The target is the preprotein translocase subunit SecB from Micrococcales: MLPVVELTEIKVYEITGRRIDDPDAAVEPEQSLDVQARGSENWFETRVKLSVDTSEAQLLADVGAVFTFSEPLKVPQVAAGEFVEKVGVMAVYPFLREHIFTTAGRLGVAPPVLGLLRAGTFTIASDQQDSDR

The starting binder was a nanobody, numbered sequentially along its chain: EVQLVESGGGLVQPGGSLRLSCAASDYETFIFYMGWYRQAPGKGREFVAAIDWGGSTNYADSVKGRFTISRDNSKNTVYLQMNSLRAEDTAVYYCAASDSLRLNKLYWGQGTQVTVSS

Folding the sequences together gives this model.
């Protein structure tokens, strides 16, 4: 029997936007995404931070989805990671998209294309090497 | 902030074995990746082995078949079993961990010395 897991809160940690009006300060378009998770026996949070830099603006949304358990649960690492990839990120994604879109609108700039936030499974790279040259 | 504590280094004869361990200090933070790098005197830091949250492992070619990485599901602890040690394995071994699914940031331990010498 599996415990009941409910999405109980969407926490907005940060929403920011800054218009870029100086053509000499323009940067190459860039998107970066950070996915973090934390929890204990009663709750689990998936937190996604999306930074979008365009020639017109710097945009950021940092949002967490908090899930609570119907009974205390010690979640194995594998199950927690699968939950983040398959459920947690997807629960946060609509809020990130909305915040980025509306922030771009408030600044009077074109909304950016969010290519990295497409639905589906995120793949974790495990063979990255650190080069200190 | 995640802090990493290594242990298990030491002096060992060629052909011997050592087991390194590394524990992360924050029990609420989910650690997606843990692994090991090493640095010999006068050389750059090189990848040794990594294990992700799902138990998938990856090894540098120079250690395949001799080293085994494993992870304790209950303790945010990673182990490196080093067998058939050679003089060229002598290095400072650093634990690395990431609390980001996209590997945006690596946390580093202070390192533990492994010396393989007759």
């Amino acid at each position: 029997m599996l415990p009941v897991v409910e999405l109980t809160e969407i926490k907005v940690y940060e929403i920011t936007g800054r218009r870029i009006d100086d053509p000499d300060a323009a940067v190459e378009p860039e998107q970066s995404l950070d996915v973090q998770a934390r929890g204990s026996e009663n709750w689990f949070e998936t937190r996604v931070k999306l930074s979008v830099d365009t020639s017109e603006a710097q945009l950021l949304a940092d949002v967490g989805a908090v899930f609570t358990f119907s009974e205390p649960l010690k979640v194995p690492q594998v199950a927690a990671g699968e939950f983040v990839e398959k459920v947690g990120v997807m629960a946060v994604y609509p809020f990130l998209r909305e915040h980025i879109f509306t922030t771009a609108g408030r600044l009077g700039v074109a909304p950016p294309v969010l290519g990295l936030l497409r639905a589906g499974t995120f793949t974790i790279a495990s063979d990255q090497q650190d080069s200190d040259r | 902030e995640v802090q990493l504590v290594e242990s298990g280094g030491g002096l060992v004869q060629p052909g011997g074995s050592l087991r390194l361990s590394c524990a992360a200090s924050d029990y609420e933070t989910f650690i997606f990746y843990m692994g090991w790098y090493r640095q010999a005197p006068g050389k750059g830091r090189e990848f040794v082995a990594a294990i992700d949250w799902g138990g998938s492992t990856n090894y540098a070619d120079s250690v395949k078949g001799r080293f085994t990485i494993s992870r304790d599901n209950s303790k945010n602890t990673v182990y490196l079993q080093m067998n058939s040690l050679r003089a060229e394995d002598t290095a400072v071994y650093y634990c690395a961990a990431s609390d980001s699914l996209r590997l945006n940031k690596l946390y580093w331990g202070q390192g533990t010395q492994v010396t393989v010498s007759s």

All structures and effects on binding described here were computed rather than measured.

As far as binding the target went, phenylalanine in place of Tyr33, in the binder's CDR1, was predicted to be neutral. The tyrosine lay against target Ile124, whereas the phenylalanine met target Gln128 in a shifted pose, leaving Ile124 to binder Phe32. The hydroxyl therefore seemed dispensable, but the starting design remained the parent sequence.

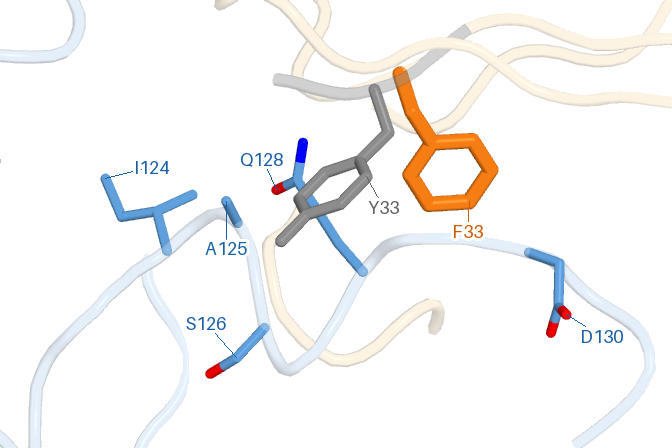
Phenylalanine in place of Tyr33 near target Ile124 and Gln128, with the old side chain gray, the new one orange and target residues blue. The close-ups each come from a single predicted structure, whose polar contacts are dashed; the text counts only contacts that most of the models share.

Per the model, isoleucine in place of Tyr33 probably impaired recognition of the target severely. The variant could not be placed reliably on SecB. Since phenylalanine had been tolerated, the position seemed to need a flat ring rather than just a hydrophobic side chain.

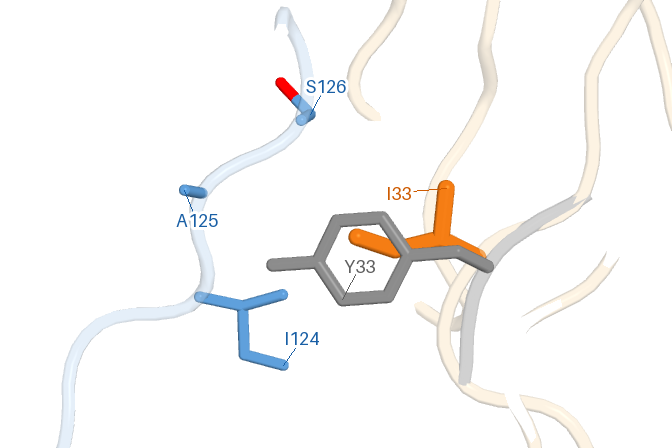
Isoleucine in place of Tyr33, overlaid on the parent pose near target Ile124, Ala125 and Ser126.

The third trial examined aspartate in place of Tyr33 with phenylalanine in place of CDR3 Ser100, and the predicted result was a large loss relative to the parent sequence. No dependable complex emerged. A charge replaced the ring beside target Ile124, and the serine hydroxyl that had hydrogen-bonded to target Asp34 was gone; either could have been responsible.

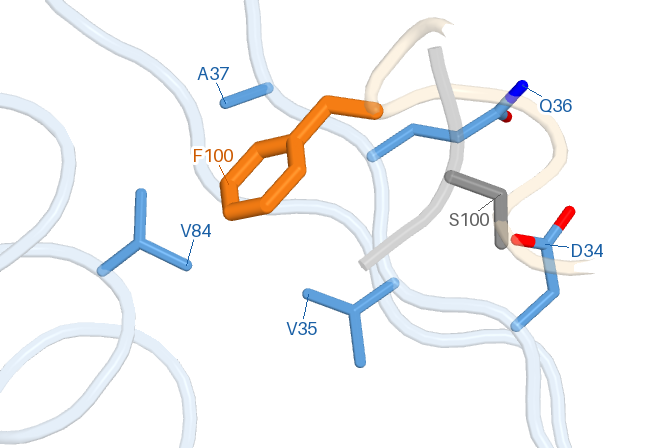
Phenylalanine in place of Ser100, overlaid on the parent pose near target Asp34, Val35 and Gln36.

With phenylalanine in place of CDR2 Trp53 and asparagine in place of CDR3 Asp99, the modelled interaction lost much of its strength. The tryptophan had covered the target's helical residues Val78, Gly81, Glu82 and Glu85, and the aspartate had hydrogen-bonded to target Gln36. The variant's placement was too uncertain to show which change mattered.

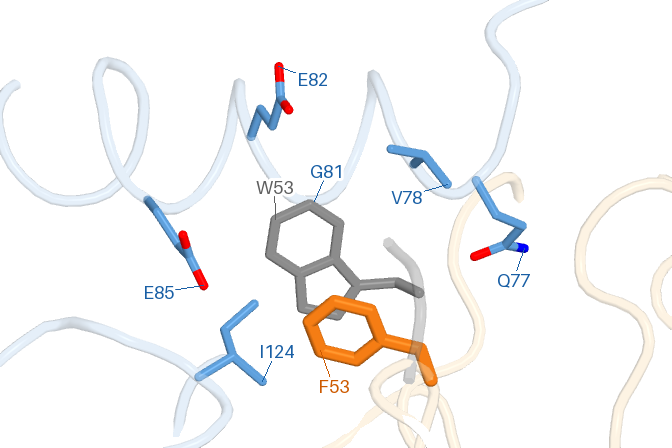
Phenylalanine in place of Trp53 near target Val78, Gly81, Glu82 and Glu85.

Aspartate in place of Tyr33, glycine in place of Ser100 and tyrosine in place of CDR3 Leu103 were together predicted to be highly unfavorable. No trustworthy binding mode was found. Leu103 had only grazed target Ala125, so losing the ring at 33 or the hydroxyl at 100 seemed the likelier cause.

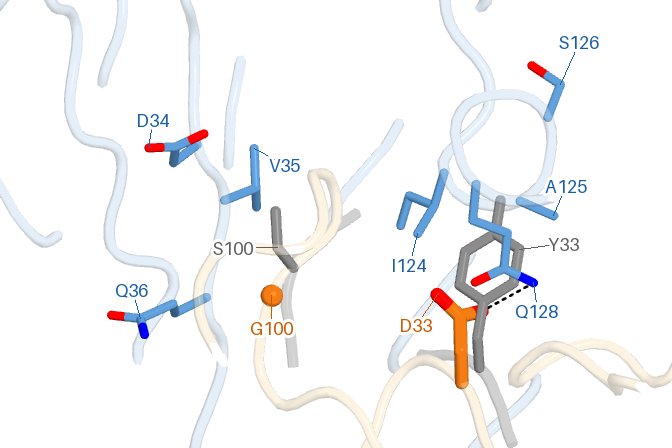
Aspartate in place of Tyr33 and glycine in place of Ser100, with target Asp34, Gln36 and Ile124.

For the variant with histidine in place of Tyr33, leucine in place of Ser100 and isoleucine in place of Leu103, computed affinity decreased sharply. Its position on the target was again unresolved. Histidine is smaller and more polar than tyrosine, and leucine cannot donate a side-chain hydrogen bond to target Asp34, but these effects were not separated.

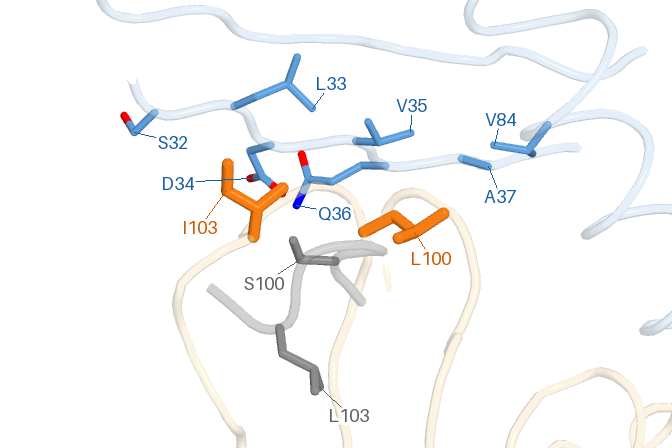
Isoleucine in place of Leu103 and leucine in place of Ser100, overlaid on the parent pose near target Leu33, Asp34 and Gln36.

For binding the target, arginine in place of Gly54 with histidine in place of Asn58, both in CDR2, was predicted to be beneficial. The glycine had scarcely reached target Val78, while the long, positive arginine formed a salt bridge with target Glu85. Neither residue at 58 made a lasting contact. This variant became the parent sequence.

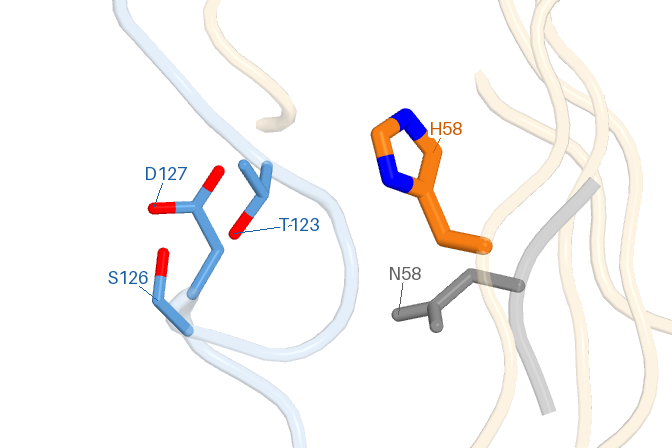
Histidine in place of Asn58 near target Thr123, Ser126 and Asp127.

According to the model, threonine in place of CDR1 Glu28, with arginine in place of Ser56 and aspartate in place of His58 in CDR2, probably impaired recognition. Threonine kept the backbone hydrogen bond to target Gly39 but lost the glutamate's packing there. The arginine only brushed target Thr123 and Ile124, and the aspartate target Ser126, so both new charges apparently lacked partners.

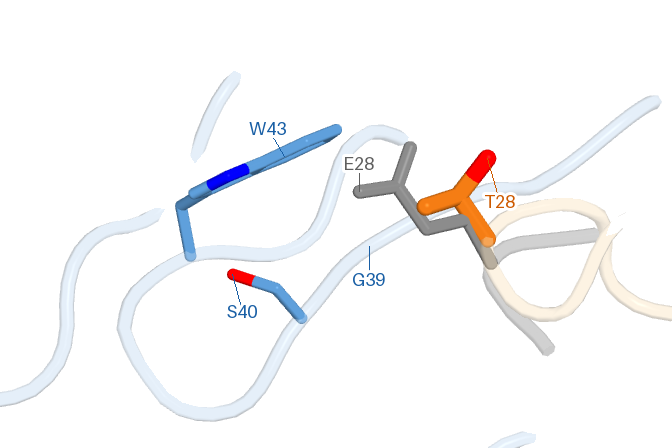
Threonine in place of Glu28 near target Gly39, Ser40 and Trp43.

The next trial put asparagine back in place of His58, and the predicted result was parity with the parent sequence. Neither side chain engaged the target consistently. The reversion pointed to Arg54 as the source of the earlier gain, and the parent sequence kept its histidine.

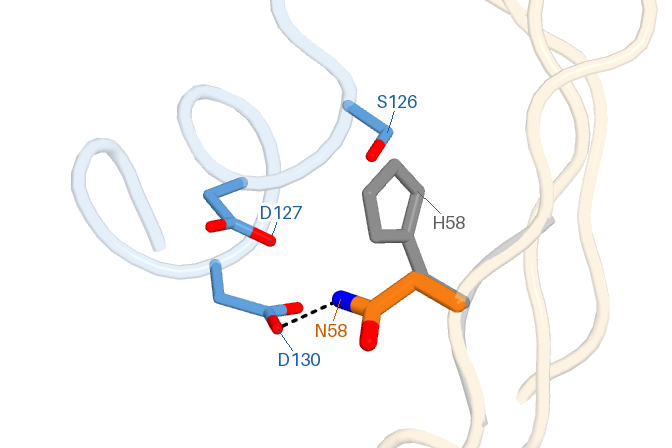
Asparagine in place of His58, with the old binder overlaid on the new pose near target Ser126, Asp127 and Asp130.

With lysine in place of Ser100 and arginine in place of Leu106, both in CDR3, the modelled interaction lost strength. Lysine rested against target Gln36 instead of bonding to Asp34, and the backbones of binder Leu101 and Arg102 also lost their hydrogen bonds to that aspartate. Position 106 stayed peripheral. The short serine may have held the loop against Asp34 in a way lysine could not.

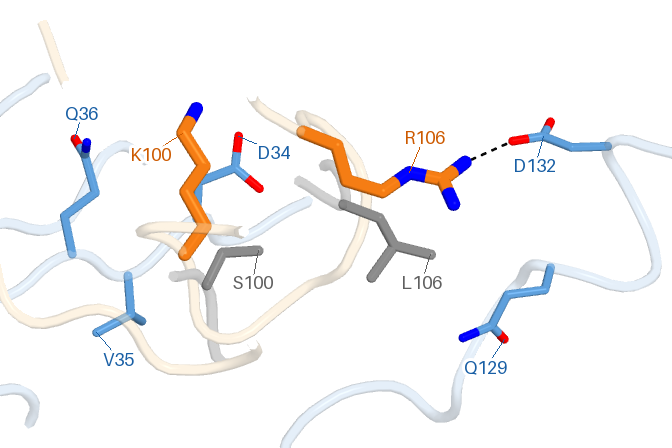
Lysine in place of Ser100 and arginine in place of Leu106, with target Asp34, Gln36, Gln129 and Asp132.

Glycine in place of Phe30 and leucine in place of Ile31 in CDR1, with isoleucine in place of Arg54, were computed to be highly unfavorable. The variant had no well-defined placement. Phe30 had nestled among target Ala37, Gln77, Ala80 and Gly81, and the Ile31 backbone had bonded to target Gln77. Removing both that ring and the Arg54 salt bridge plausibly cost too much.

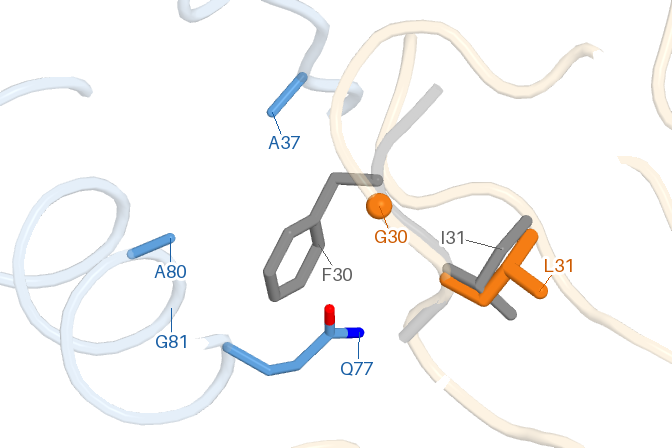
Glycine in place of Phe30 and leucine in place of Ile31, overlaid on the parent pose near target Ala37, Gln77, Ala80 and Gly81.

With phenylalanine in place of Leu101 and serine in place of Arg102, both in CDR3, predicted affinity decreased. Phenylalanine kept the leucine's backbone pairing and packing with target Val35 and also reached target Ile124. Serine added a hydrogen bond to target Asp34, but binder Ser100 and the backbone at 101 lost theirs. These mixed changes did not clearly explain the loss.

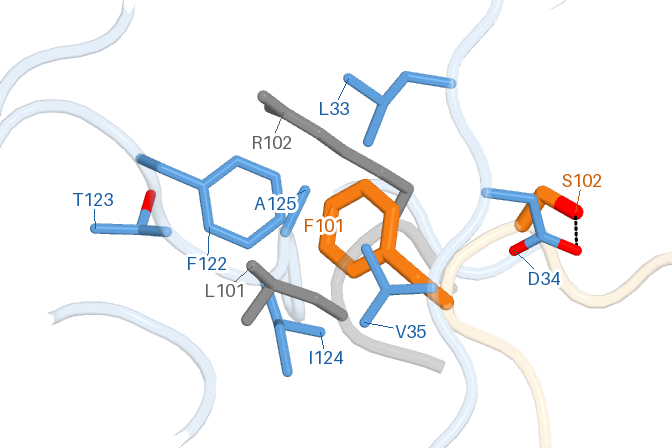
Phenylalanine in place of Leu101 and serine in place of Arg102 near target Asp34, Val35 and Ile124.

As far as binding went, glycine in place of Glu28, phenylalanine in place of Trp53 and phenylalanine in place of Arg102 were jointly predicted to be beneficial. Glycine preserved the backbone bond to target Gly39, and Phe53 still covered target Gly81 and Glu85. Phe102 traded the arginine's contacts with target Asp34 for hydrophobic contact with target Leu33 and Val35, a plausible but unisolated source of the gain. All three entered the parent sequence. The tolerance of Phe53 also cast suspicion on Asn99 in the fourth trial.

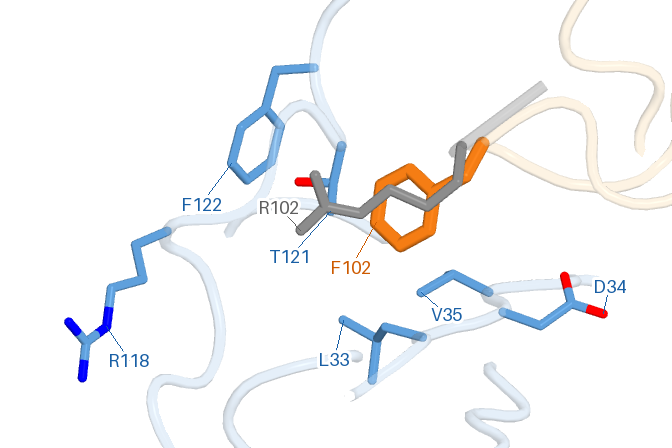
Phenylalanine in place of Arg102 near target Leu33, Asp34 and Val35.

Per the model, serine in place of Phe30 with tryptophan in place of Tyr33 probably impaired recognition severely. No credible arrangement was obtained. Serine was presumably too small and polar for the site between target Ala37 and the helix, and tryptophan may have been too bulky beside target Ile124.

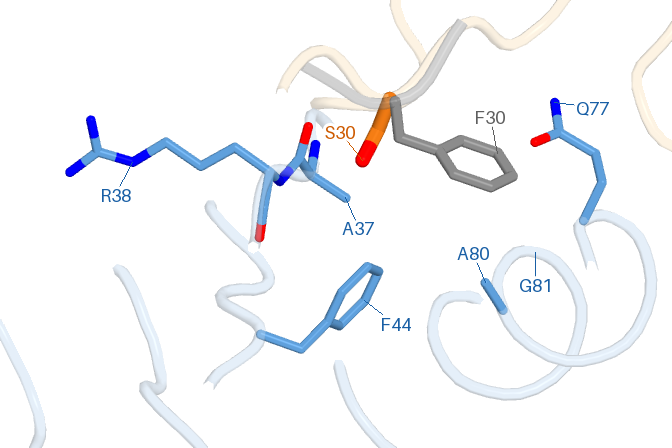
Serine in place of Phe30, overlaid on the parent pose near target Ala37, Gln77, Ala80 and Gly81.

Arginine in place of CDR3 Lys105 was examined alone, and the predicted result was a gain over the parent sequence. The lysine had made no persistent contact. Arginine formed a salt bridge with target Asp34 and both lay against and hydrogen-bonded to target Gln36. With charge unchanged, its broad guanidinium group was the likely advantage, and the mutation was kept.

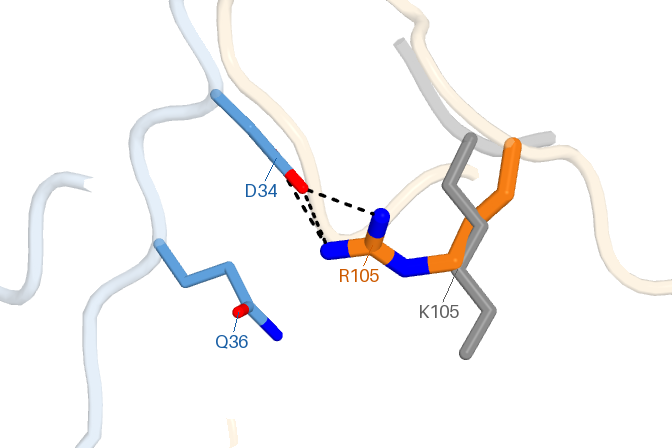
Arginine in place of Lys105 beside target Asp34 and Gln36.

With alanine in place of CDR1 Thr29, leucine in place of Phe30 and alanine in place of Phe53, the modelled interaction lost strength. Position 29 remained marginal. Leucine kept most of the Phe30 contacts but missed target Gly81, and Ala53 hardly reached the helix. The pose shifted and binder Arg54 lost a salt bridge to target Glu82, suggesting that the rings had helped seat the binder.

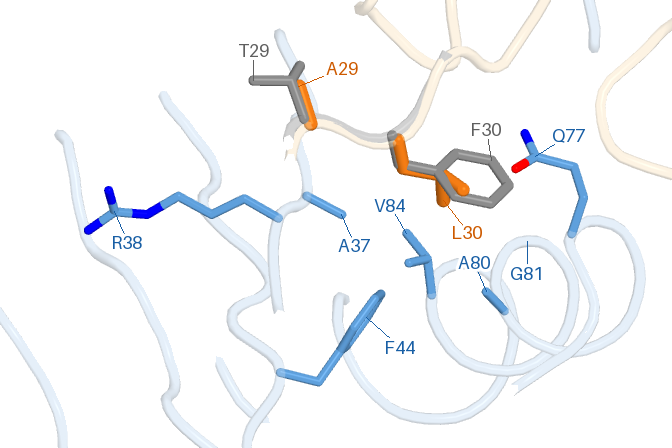
Leucine in place of Phe30 and alanine in place of Thr29 near target Ala37, Arg38, Gln77 and Gly81.

The best design, predicted to bind far better than the start, carried Gly28, Phe53, Arg54, His58, Phe102 and Arg105: EVQLVESGGGLVQPGGSLRLSCAASDYGTFIFYMGWYRQAPGKGREFVAAIDFRGSTHYADSVKGRFTISRDNSKNTVYLQMNSLRAEDTAVYYCAASDSLFLNRLYWGQGTQVTVSS

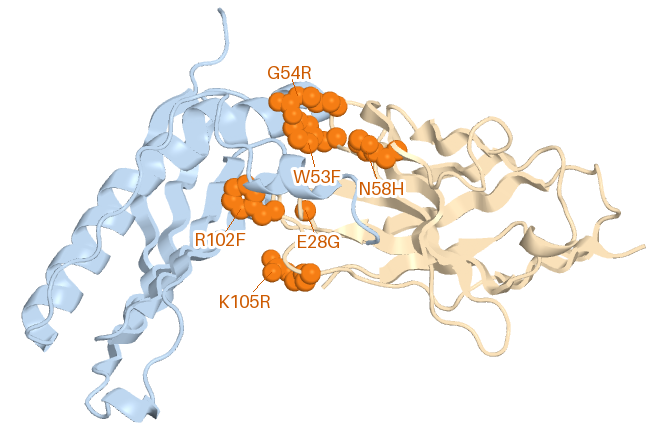
The final complex, with the target pale blue, the binder pale orange and side chains that differ from the start as orange spheres.

Overall, the predictions favored a binder that gripped both a target strand and a helix. Binder positions 28, 30 and 101 paired through their backbones with target Gly39, Ala37 and Val35, and position 28 needed no side chain for this. Aromatic rings at 30 and 53 covered the helix around target Gly81, while Phe32, Leu101 and Phe102 supplied hydrophobic contact with target Val84, Val35 and Leu33. Arginine suited positions with an acidic partner in reach: 54 for target Glu82 and Glu85, and 105 for target Asp34. The best design also retained Asp99 and Ser100, hydrogen-bonded to target Gln36 and Asp34.

The predictions argued against replacing position 33 with anything tried other than phenylalanine. They also disfavored shrinking the ring at 30, stripping the ring from 53, replacing Asp99 or Ser100, and adding unpartnered charges at the rim, although these warnings rested on combined mutations.